Client: The target is a ubiquitin-like domain-containing protein from mosquitoes (Culicidae): MKLIVKILKGEEYIVETTEDSSIQQIKEEIEKKSSIPVEHQKLLLVGKALADEKIVSSYSNISDGTKLTLVVKKPDPLRDVIYRHFKRYLQEEQSQRLTAKFMDDFEQKLYQLSLDDLEKIATEMLAKKGQNV
The starting design is a 78-residue minibinder: SEEEEKDLLETYKEMALRLVERVGGKDPERARRIKKAIEEEDDVERMKEFFKTLAKAAGINPEKFIQYVEFAMKLGSQ

Structure prediction before any mutation:
Amino acid sequence: MKLIVKILKGEEYIVETTEDSSIQQIKEEIEKKSSIPVEHQKLLLVGKALADEKIVSSYSNISDGTKLTLVVKKPDPLRDVIYRHFKRYLQEEQSQRLTAKFMDDFEQKLYQLSLDDLEKIATEMLAKKGQNV
Amino acid sequence: SEEEEKDLLETYKEMALRLVERVGGKDPERARRIKKAIEEEDDVERMKEFFKTLAKAAGINPEKFIQYVEFAMKLGSQ
């Protein structure tokens, strides 16, 4: 089936999908056509957000030719988040210098971690043991 | 300072979420599970220990890393 995806105040895309497709898979197709990352996409049907893990057939009001609205979410850059943290306590010049130094370490060192290492550490330290796999 | 602890928790969470987003690009299902664990964490000290462990794994001095984030708060709270 074909869905019409209208980017709010933007262009329309036609996305081919199936009744068995998840909303996540639809967002992946939109990413291919638009270059908008999946994590920045919020799909709406008549103002109601669609859940990523649900399949198309679980929504009774989705059929061939249905129009969806895409709202593009852009989170603040991490640098701005860190800068705002420092700026609460420090003057402008100190905040800018500490932000730059922190971001250099973050980007050059932390981004080098493997997903396996990150997952292992998160599982050990954040997830409740024996409650999740 | 309850507001300061809340600010610190949110800062650590935002850093962790962006790290997962960057590192987990080719395996979004695993990345989403890790993000969920981060989003559900309410304890600032647990997030702090999480980042110290990440810093150590990345070859960064863990105390120096935490010191950047907390040093500014310490000065502001005096």
């Amino acid at each position: 089936m074909k869905l019409i995806v209208k980017i709010l105040k933007g262009e329309e895309y036609i996305v081919e999908t199936t009744e068995d497709s998840s909303i996540q898979q639809i967002k992946e197709e939109i990413e291919k056509k638009s270059s908008i990352p999946v994590e920045h996409q919020k799909l709406l049907l008549v103002g109601k957000a669609l859940a990523d893990e649900k399949i198309v057939s679980s929504y009774s009001n989705i059929s061939d030719g249905t129009k969806l609205t895409l709202v593009v979410k852009k989170p603040d850059p991490l640098r701005d988040v860190i800068y705002r943290h420092f700026k609460r306590y420090l003057q402008e010049e100190q905040s800018q210098r500490l932000t730059a130094k922190f971001m250099d370490d973050f980007e050059q060192k932390l981004y080098q971690l493997s997903l396996d290492d990150l997952e292992k550490i998160a599982t050990e330290m954040l997830a409740k043991k024996g409650q999740n796999v | 300072s309850e507001e300061e602890e809340k600010d610190l928790l949110e800062t650590y969470k935002e850093m962790a979420l962006r790290l997962v987003e960057r590192v987990g690009g080719k395996d979004p299902e695993r990345a989403r599970r890790i993000k969920k664990a981060i989003e559900e964490e309410d304890d600032v000290e647990r997030m702090k220990e999480f980042f110290k462990t990440l810093a150590k794994a990345a070859g960064i001095n863990p105390e120096k890393f935490i010191q950047y984030v907390e040093f500014a708060m310490k000065l502001g709270s005096q």
Where do they meet?

Consultant: The binder's four helices engage a largely helical stretch of the target, roughly Asp76 to Leu126, rich in leucine and phenylalanine, with charged residues interspersed. All structures and outcomes here are computed, with no experiment behind them. Mutations are always in the binder, and the contact partners I name are the target's. Each round is compared with the reference, the best design so far.

Client: Round 1 makes Met15Trp, Leu54Ile and Leu75His. Met15 rests on Ile82, Phe102 and Phe106, Leu54 on Leu113, Leu118 and Ile121, and Leu75 grazes Leu90. What happens?

Consultant: Predicted binding is reduced. Trp15 trades Phe106 for His85 and Phe86, His75 remains peripheral, and Ile54 keeps only Leu118. Branching near the backbone may suit that hydrophobic patch poorly.

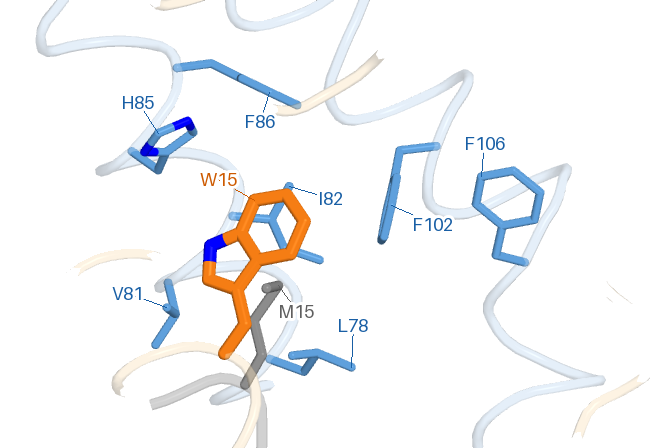
Met15Trp near Ile82, His85, Phe86 and Phe102, with the old side chain gray, the new orange and target residues blue. Throughout, dashed lines are the polar contacts of just the one model drawn; some don't hold up in repeat predictions, and the text doesn't count them.

Client: Round 2 combines Asp7Gly, Glu41Trp and Leu54Ile. Asp7 forms a salt bridge with Arg88, and Glu41 touches Leu126.

Consultant: This is a far poorer predicted binder, with no reliable placement on the target. Removing a charge pair and putting flexible glycine in a helix could both contribute.

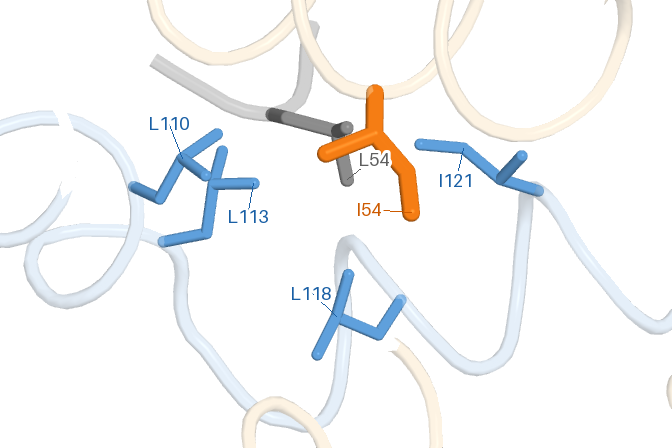
Leu54Ile with Leu113, Leu118 and Ile121.

Client: What about Met15Pro and Leu19Ile in round 3? In helix 1, Leu19 contacts Phe106, Leu110, Tyr111 and Leu118.

Consultant: The modelled interaction gets weaker. The binder shifts, Pro15 makes no stable contact, and Ile19 retains just Leu110 and Leu118. Proline probably distorts the helix.

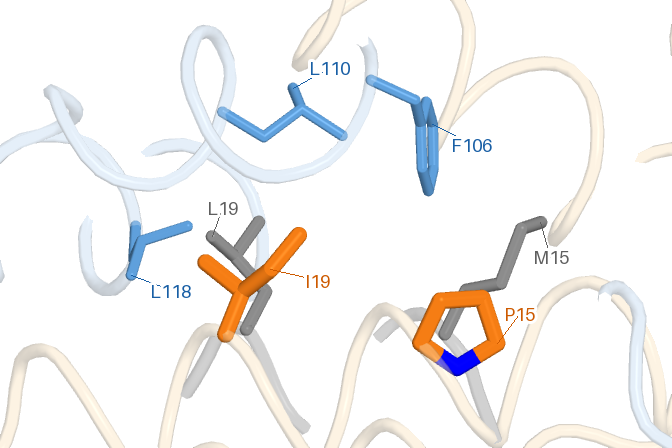
Leu19Ile and Met15Pro near Phe106, Leu110 and Leu118, with the old binder overlaid on the new pose.

Client: Round 4 brings Lys56Arg and Val69Leu. Lys56 has no steady partner, while Val69 touches His85 and makes a backbone hydrogen bond with it.

Consultant: Predicted binding is improved, and this becomes the reference. Neither position changes partners, so the contacts don't explain it. Leucine's greater preference for helices might help.

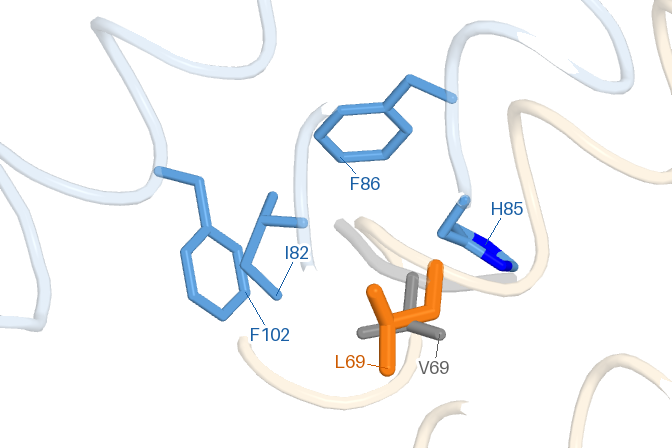
Val69Leu beside His85 and Phe86.

Client: Round 5 tries Arg18Tyr and Leu54Ala. Arg18 now lies against Pro75, and Leu54 has its original three partners.

Consultant: The pair is predicted to be damaging. Tyr18 reaches Leu78, Met103 and Phe106 and hydrogen-bonds to Glu107, but the binder shifts and its Glu14 loses a salt bridge with Arg84. Ala54 hardly reaches its patch, suggesting that leucine's length matters.

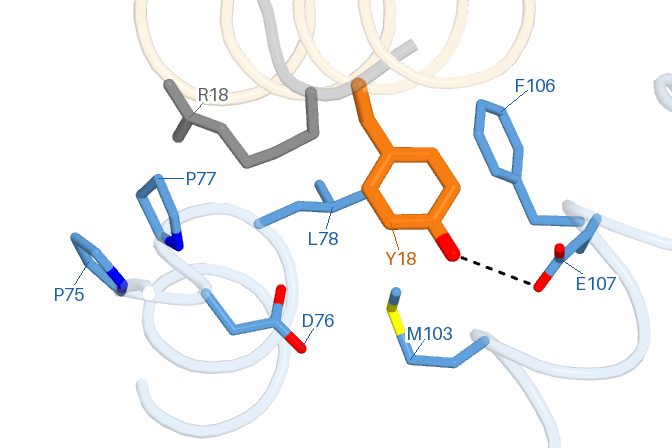
Arg18Tyr among Pro75, Leu78, Met103, Phe106 and Glu107.

Client: Round 6 has Leu8Tyr, Leu19Met and Ile60Phe. Leu8 brushes His85, Leu19 touches Leu110 and Tyr111, and Ile60, in a loop, contacts Phe106, Lys109 and Leu110.

Consultant: Predicted binding is sharply reduced, and no dependable pose emerges. The two added rings may crowd their surroundings.

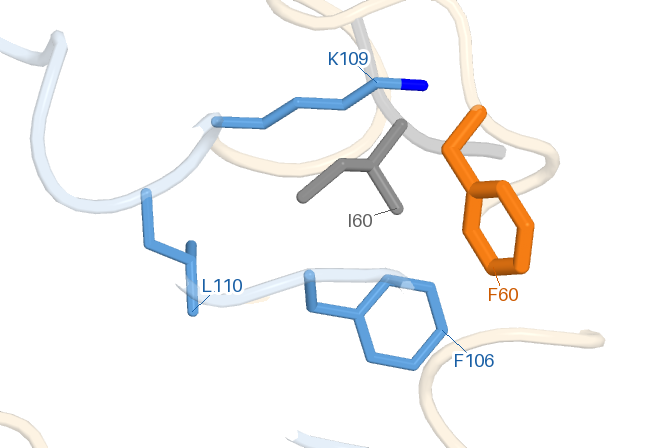
Ile60Phe near Phe106, Lys109 and Leu110, overlaid on the earlier design's pose.

Client: And Ala31Val, Ala37Leu and Met73Ala in round 7? The alanines skim Leu115 and Leu126 respectively, and Met73 touches His85 and Tyr89.

Consultant: They are predicted to be tolerated, and the reference stays. Val31 adds little, Leu37 reaches Ala122, Leu126 and Ala127, and Ala73 loses His85. Gains and losses may cancel.

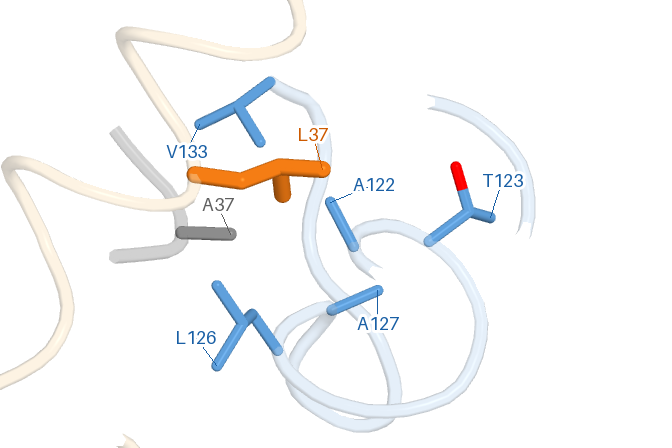
Ala37Leu beside Ala122, Leu126 and Ala127.

Client: Round 8 joins Leu19Met, Val23Gln and Phe65Ile. Val23 sits on Leu115 and Leu118, and Phe65 on Phe102, Phe106 and Leu110.

Consultant: The modelled interaction gets stronger, making this the reference. Met19 exchanges Tyr111 for Leu118, and Ile65 keeps all three partners. Gln23 retains its packing and hydrogen-bonds to the backbone of Tyr111 and Leu113, which valine's side chain cannot do. That is a plausible cause, though no mutation is isolated.

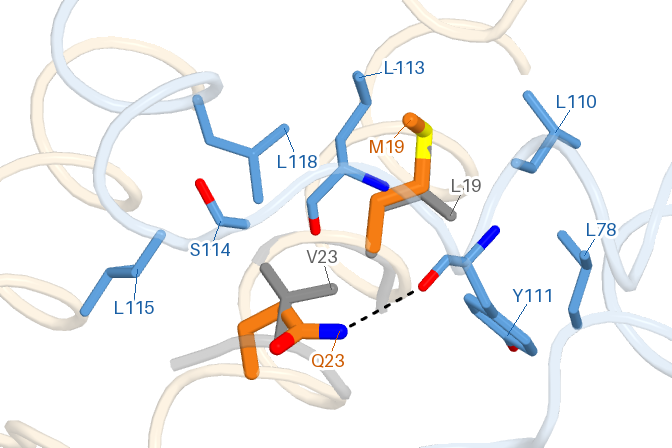
Val23Gln and Leu19Met near Leu110, Tyr111, Leu113 and Leu118.

Client: Round 9 makes Lys35His, Ala37Met and Tyr68Phe. Lys35 pairs with Glu39, and Ala37 touches Leu126. Tyr68 contacts Phe86, Lys101, Phe102 and Phe106 and hydrogen-bonds to Asp105.

Consultant: Predicted binding is essentially unchanged, so the reference holds. His35 loses the salt bridge, Met37 reaches Ala122, Thr123 and Ala127, and Phe68 keeps its packing, adding Leu98. The ring seems more important than its hydroxyl.

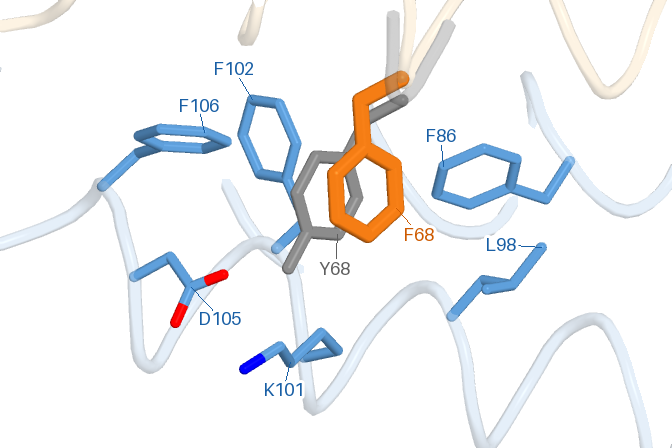
Tyr68Phe among Phe86, Phe102, Asp105 and Phe106.

Client: Round 10 brings Arg30Ile, Ile34Ser and Lys64Arg. In helix 2, Arg30 forms salt bridges with Asp116 and Glu119, and both it and Ile34 touch Leu115. Ile34 also meets Glu119, while Lys64 grazes Phe106.

Consultant: The modelled interaction gets much weaker. Arg64 pairs with Asp105, but Ile30 cannot form salt bridges and Ser34 scarcely touches the target. Losing both charge and packing here probably outweighs the gain.

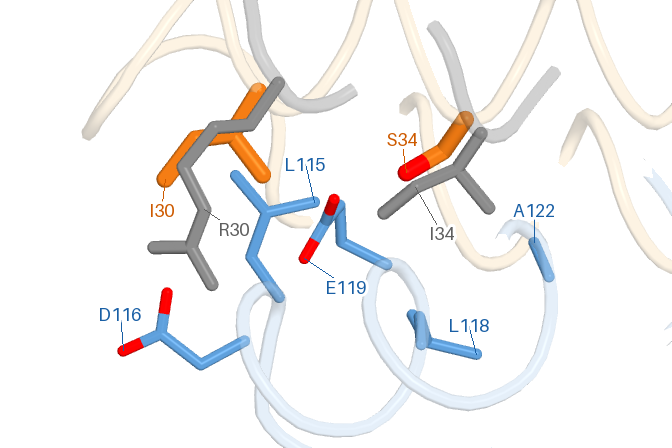
Arg30Ile and Ile34Ser facing Leu115, Asp116 and Glu119.

Client: How do Glu4Asp and Ala57Ile fare in round 11? Glu4 brushes Tyr89, and Ala57, in helix 3, touches Leu113.

Consultant: They give a poorer predicted binder. Asp4 remains marginal and Ile57 adds Ile121, but the binder's Phe50 loses Leu126. The extra bulk may disturb nearby packing.

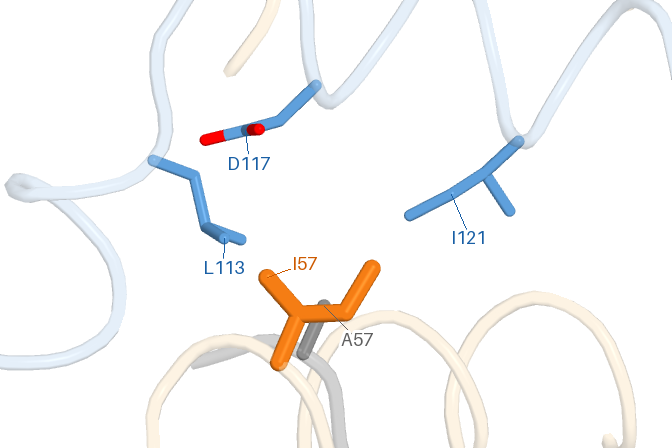
Ala57Ile beside Leu113 and Ile121.

Client: Round 12 tries Leu8Ser, Val20Phe and Ala37Ile. Leu8 skims His85, Val20 contacts Leu118, and Ala37 contacts Leu126.

Consultant: Predicted binding is reduced. Ser8 loses touch, Phe20 adds Leu115, and Ile37 adds Ala122 and Ala127. The binder's Met19 loses Leu118, perhaps displaced by the neighbouring ring.

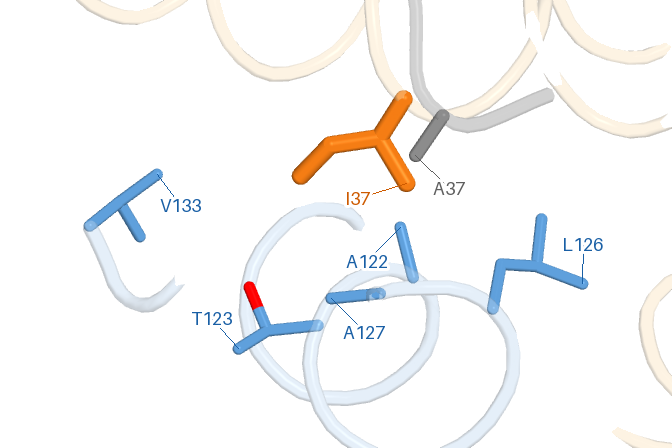
Ala37Ile with Ala122, Leu126 and Ala127.

Client: Round 13 combines Ile38Gln, Ile65Asn and Gly76Ala. Ile38 touches Leu126, Ile65 covers Phe102, Phe106 and Leu110, and Gly76 grazes Tyr89.

Consultant: These are predicted to be very damaging, leaving the binder's placement uncertain. Two polar amides replace side chains on hydrophobic surfaces, where they probably find few hydrogen-bond partners.

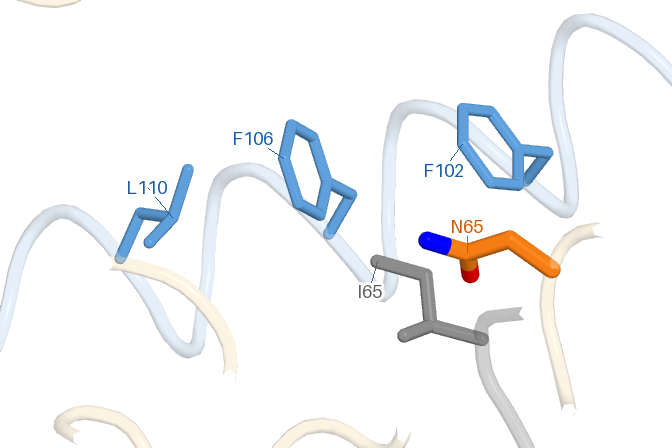
Ile65Asn near Phe102, Phe106 and Leu110.

Client: Round 14 makes Arg30Phe, Ala31Gly and Ile34Phe. All three original residues lie near Leu115, with Arg30 holding its two salt bridges.

Consultant: Predicted binding is greatly reduced. Phe30 meets Glu119 and Ala122, Phe34 meets Leu118, Ala122 and Met125, and Gly31 has no steady contact. The binder's Gln23 also loses its bond to Tyr111. As in round 10, hydrophobic packing seems a poor substitute for arginine's charge.

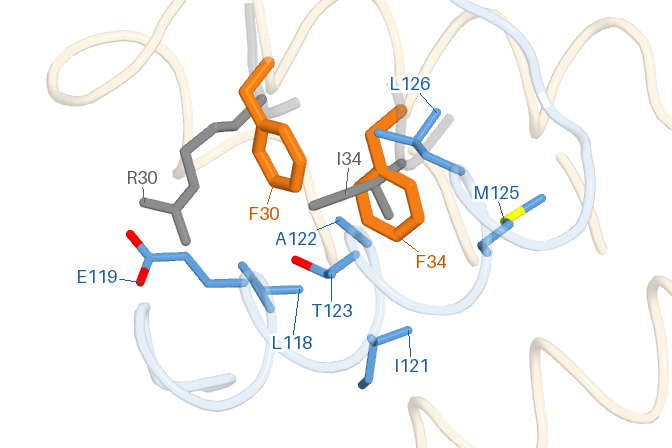
Arg30Phe and Ile34Phe near Leu118, Glu119, Ala122 and Met125.

Client: What of Glu14Ser, Arg32Pro and Arg33Asn in round 15? Glu14 touches Val81 and pairs with Arg84, Arg32 pairs with Glu39, and Arg33 skims Glu119.

Consultant: The result is a much poorer predicted binder. Ser14 keeps only Val81, while Pro32 and Asn33 make no lasting contacts. The lost salt bridges and a proline within helix 2 are all suspects.

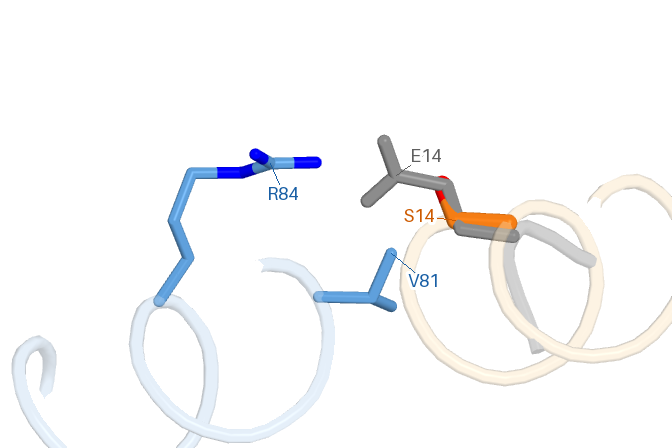
Glu14Ser facing Val81 and Arg84.

Client: Round 16 pairs Glu14Ala, at that same Arg84 contact, with Lys36Arg. Lys36 has no steady partner.

Consultant: The modelled interaction gets far weaker. Ala14 keeps Val81 but loses Arg84, and Arg36 stays unengaged. With such a mild second mutation, the missing salt bridge is the likelier cause.

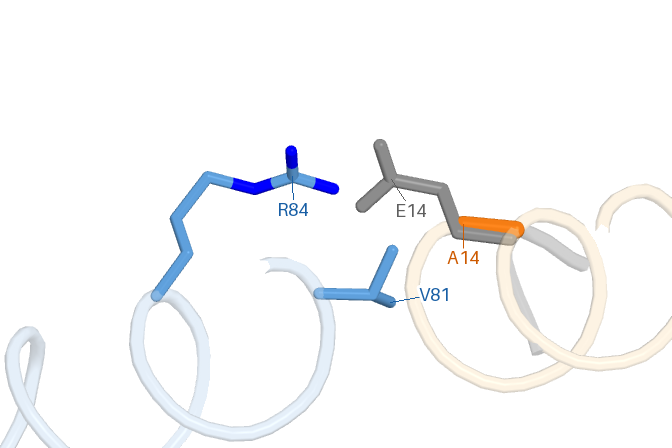
Glu14Ala facing Val81 and Arg84.

Client: Round 17 has Ile34Val and Ala57Ile. Ile34 contacts Leu115 and Glu119, and Ala57 contacts Leu113.

Consultant: Predicted binding is reduced. The shorter Val34 loses Leu115. Ile57 again adds Ile121, while the binder's Phe51 loses Leu110. Either mutation could be responsible.

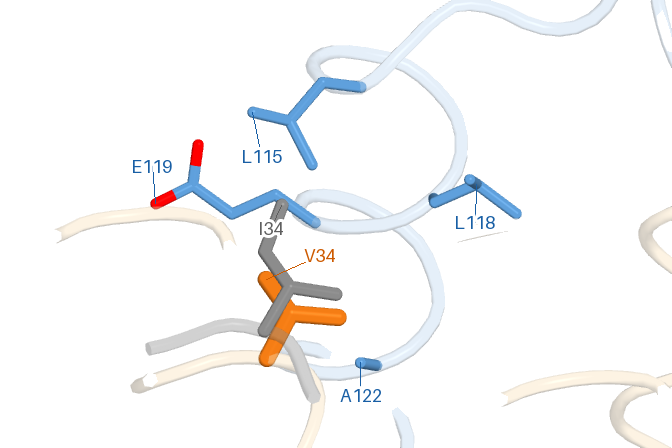
Ile34Val beside Leu115 and Glu119.

Client: Round 18 puts Glu14Ala and Ala57Ile together, changing the residues that meet Arg84 and Leu113.

Consultant: That is predicted to be severely damaging. Ile57 reaches Ile121, but Ala14 loses Arg84, and the binder's Asp7 and Arg18 lose their links to Arg88 and Asp76. The drop exceeds those of the other Ala57Ile rounds, again implicating position 14.

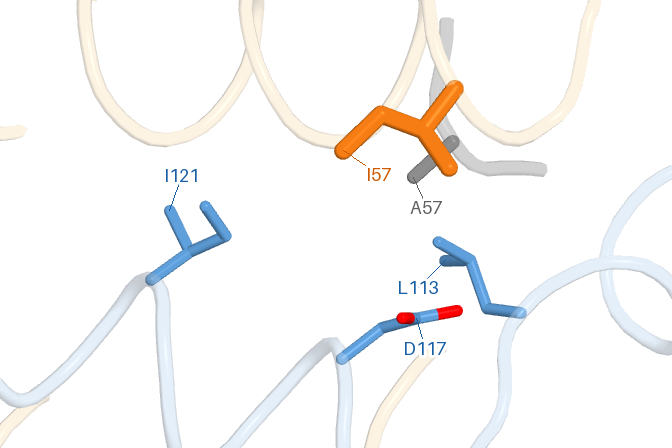
Ala57Ile with Leu113 and Ile121.

Client: Round 19 tries Arg32Ile and Gly76Glu. Arg32 has its salt bridge with Glu39, and Gly76 brushes Tyr89.

Consultant: This is a poorer predicted binder. Glu76 settles against Tyr89, but Ile32 loses Glu39, and that charge pair may be worth more.

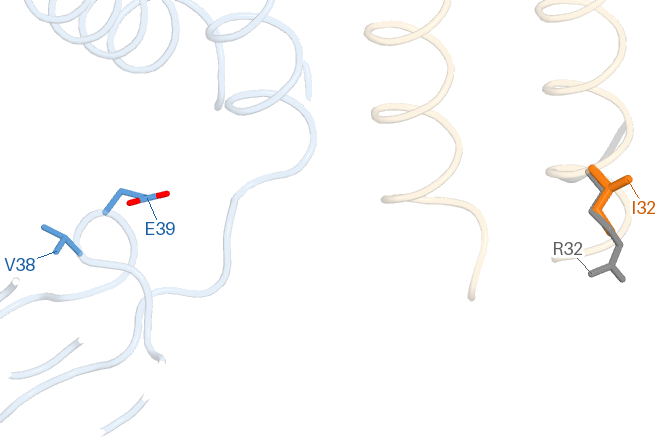
Arg32Ile near Val38 and Glu39.

Client: Which design is best overall?

Consultant: The round 8 design, carrying Leu19Met, Val23Gln, Lys56Arg, Phe65Ile and Val69Leu, is a far better predicted binder than the start, with a confidently modelled interface: SEEEEKDLLETYKEMALRMVERQGGKDPERARRIKKAIEEEDDVERMKEFFKTLARAAGINPEKIIQYLEFAMKLGSQ

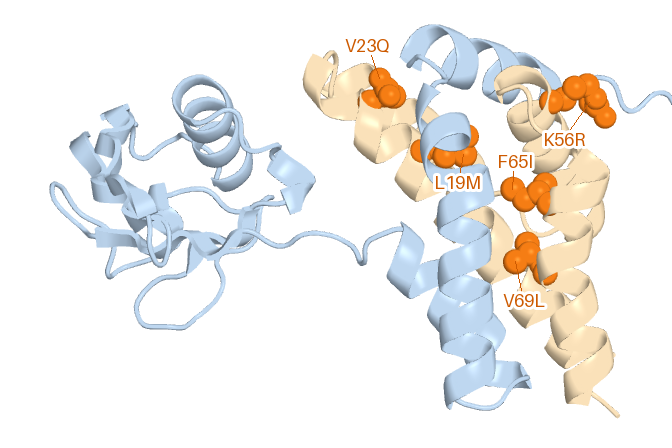
The final complex, with the target pale blue, the binder pale orange and the changed side chains as orange spheres.

Client: So what does this target want?

Consultant: The predictions favor a hydrophobic centre with matched charges around it, though mutations always came in groups, so individual roles are inferred. On the binder, that means Met19, Leu54, Ile60, Ile65 and an aromatic ring at 68 covering the target's surface from Phe102 to Ile121. Ile34 meets the target's Leu115, Phe50 its Leu126 and Leu69 its His85, while Gln23 bonds to exposed target backbone.

For charge, they favor the binder's Glu14 opposite Arg84 and Arg30 opposite Asp116 and Glu119, and more tentatively Asp7 opposite Arg88 and Arg32 opposite Glu39. They argue against removing those charges, putting proline in helices, placing polar side chains at 34, 38 or 65, shortening or reshaping Leu54, and enlarging Ala57. Added contacts alone do not promise stronger predicted binding.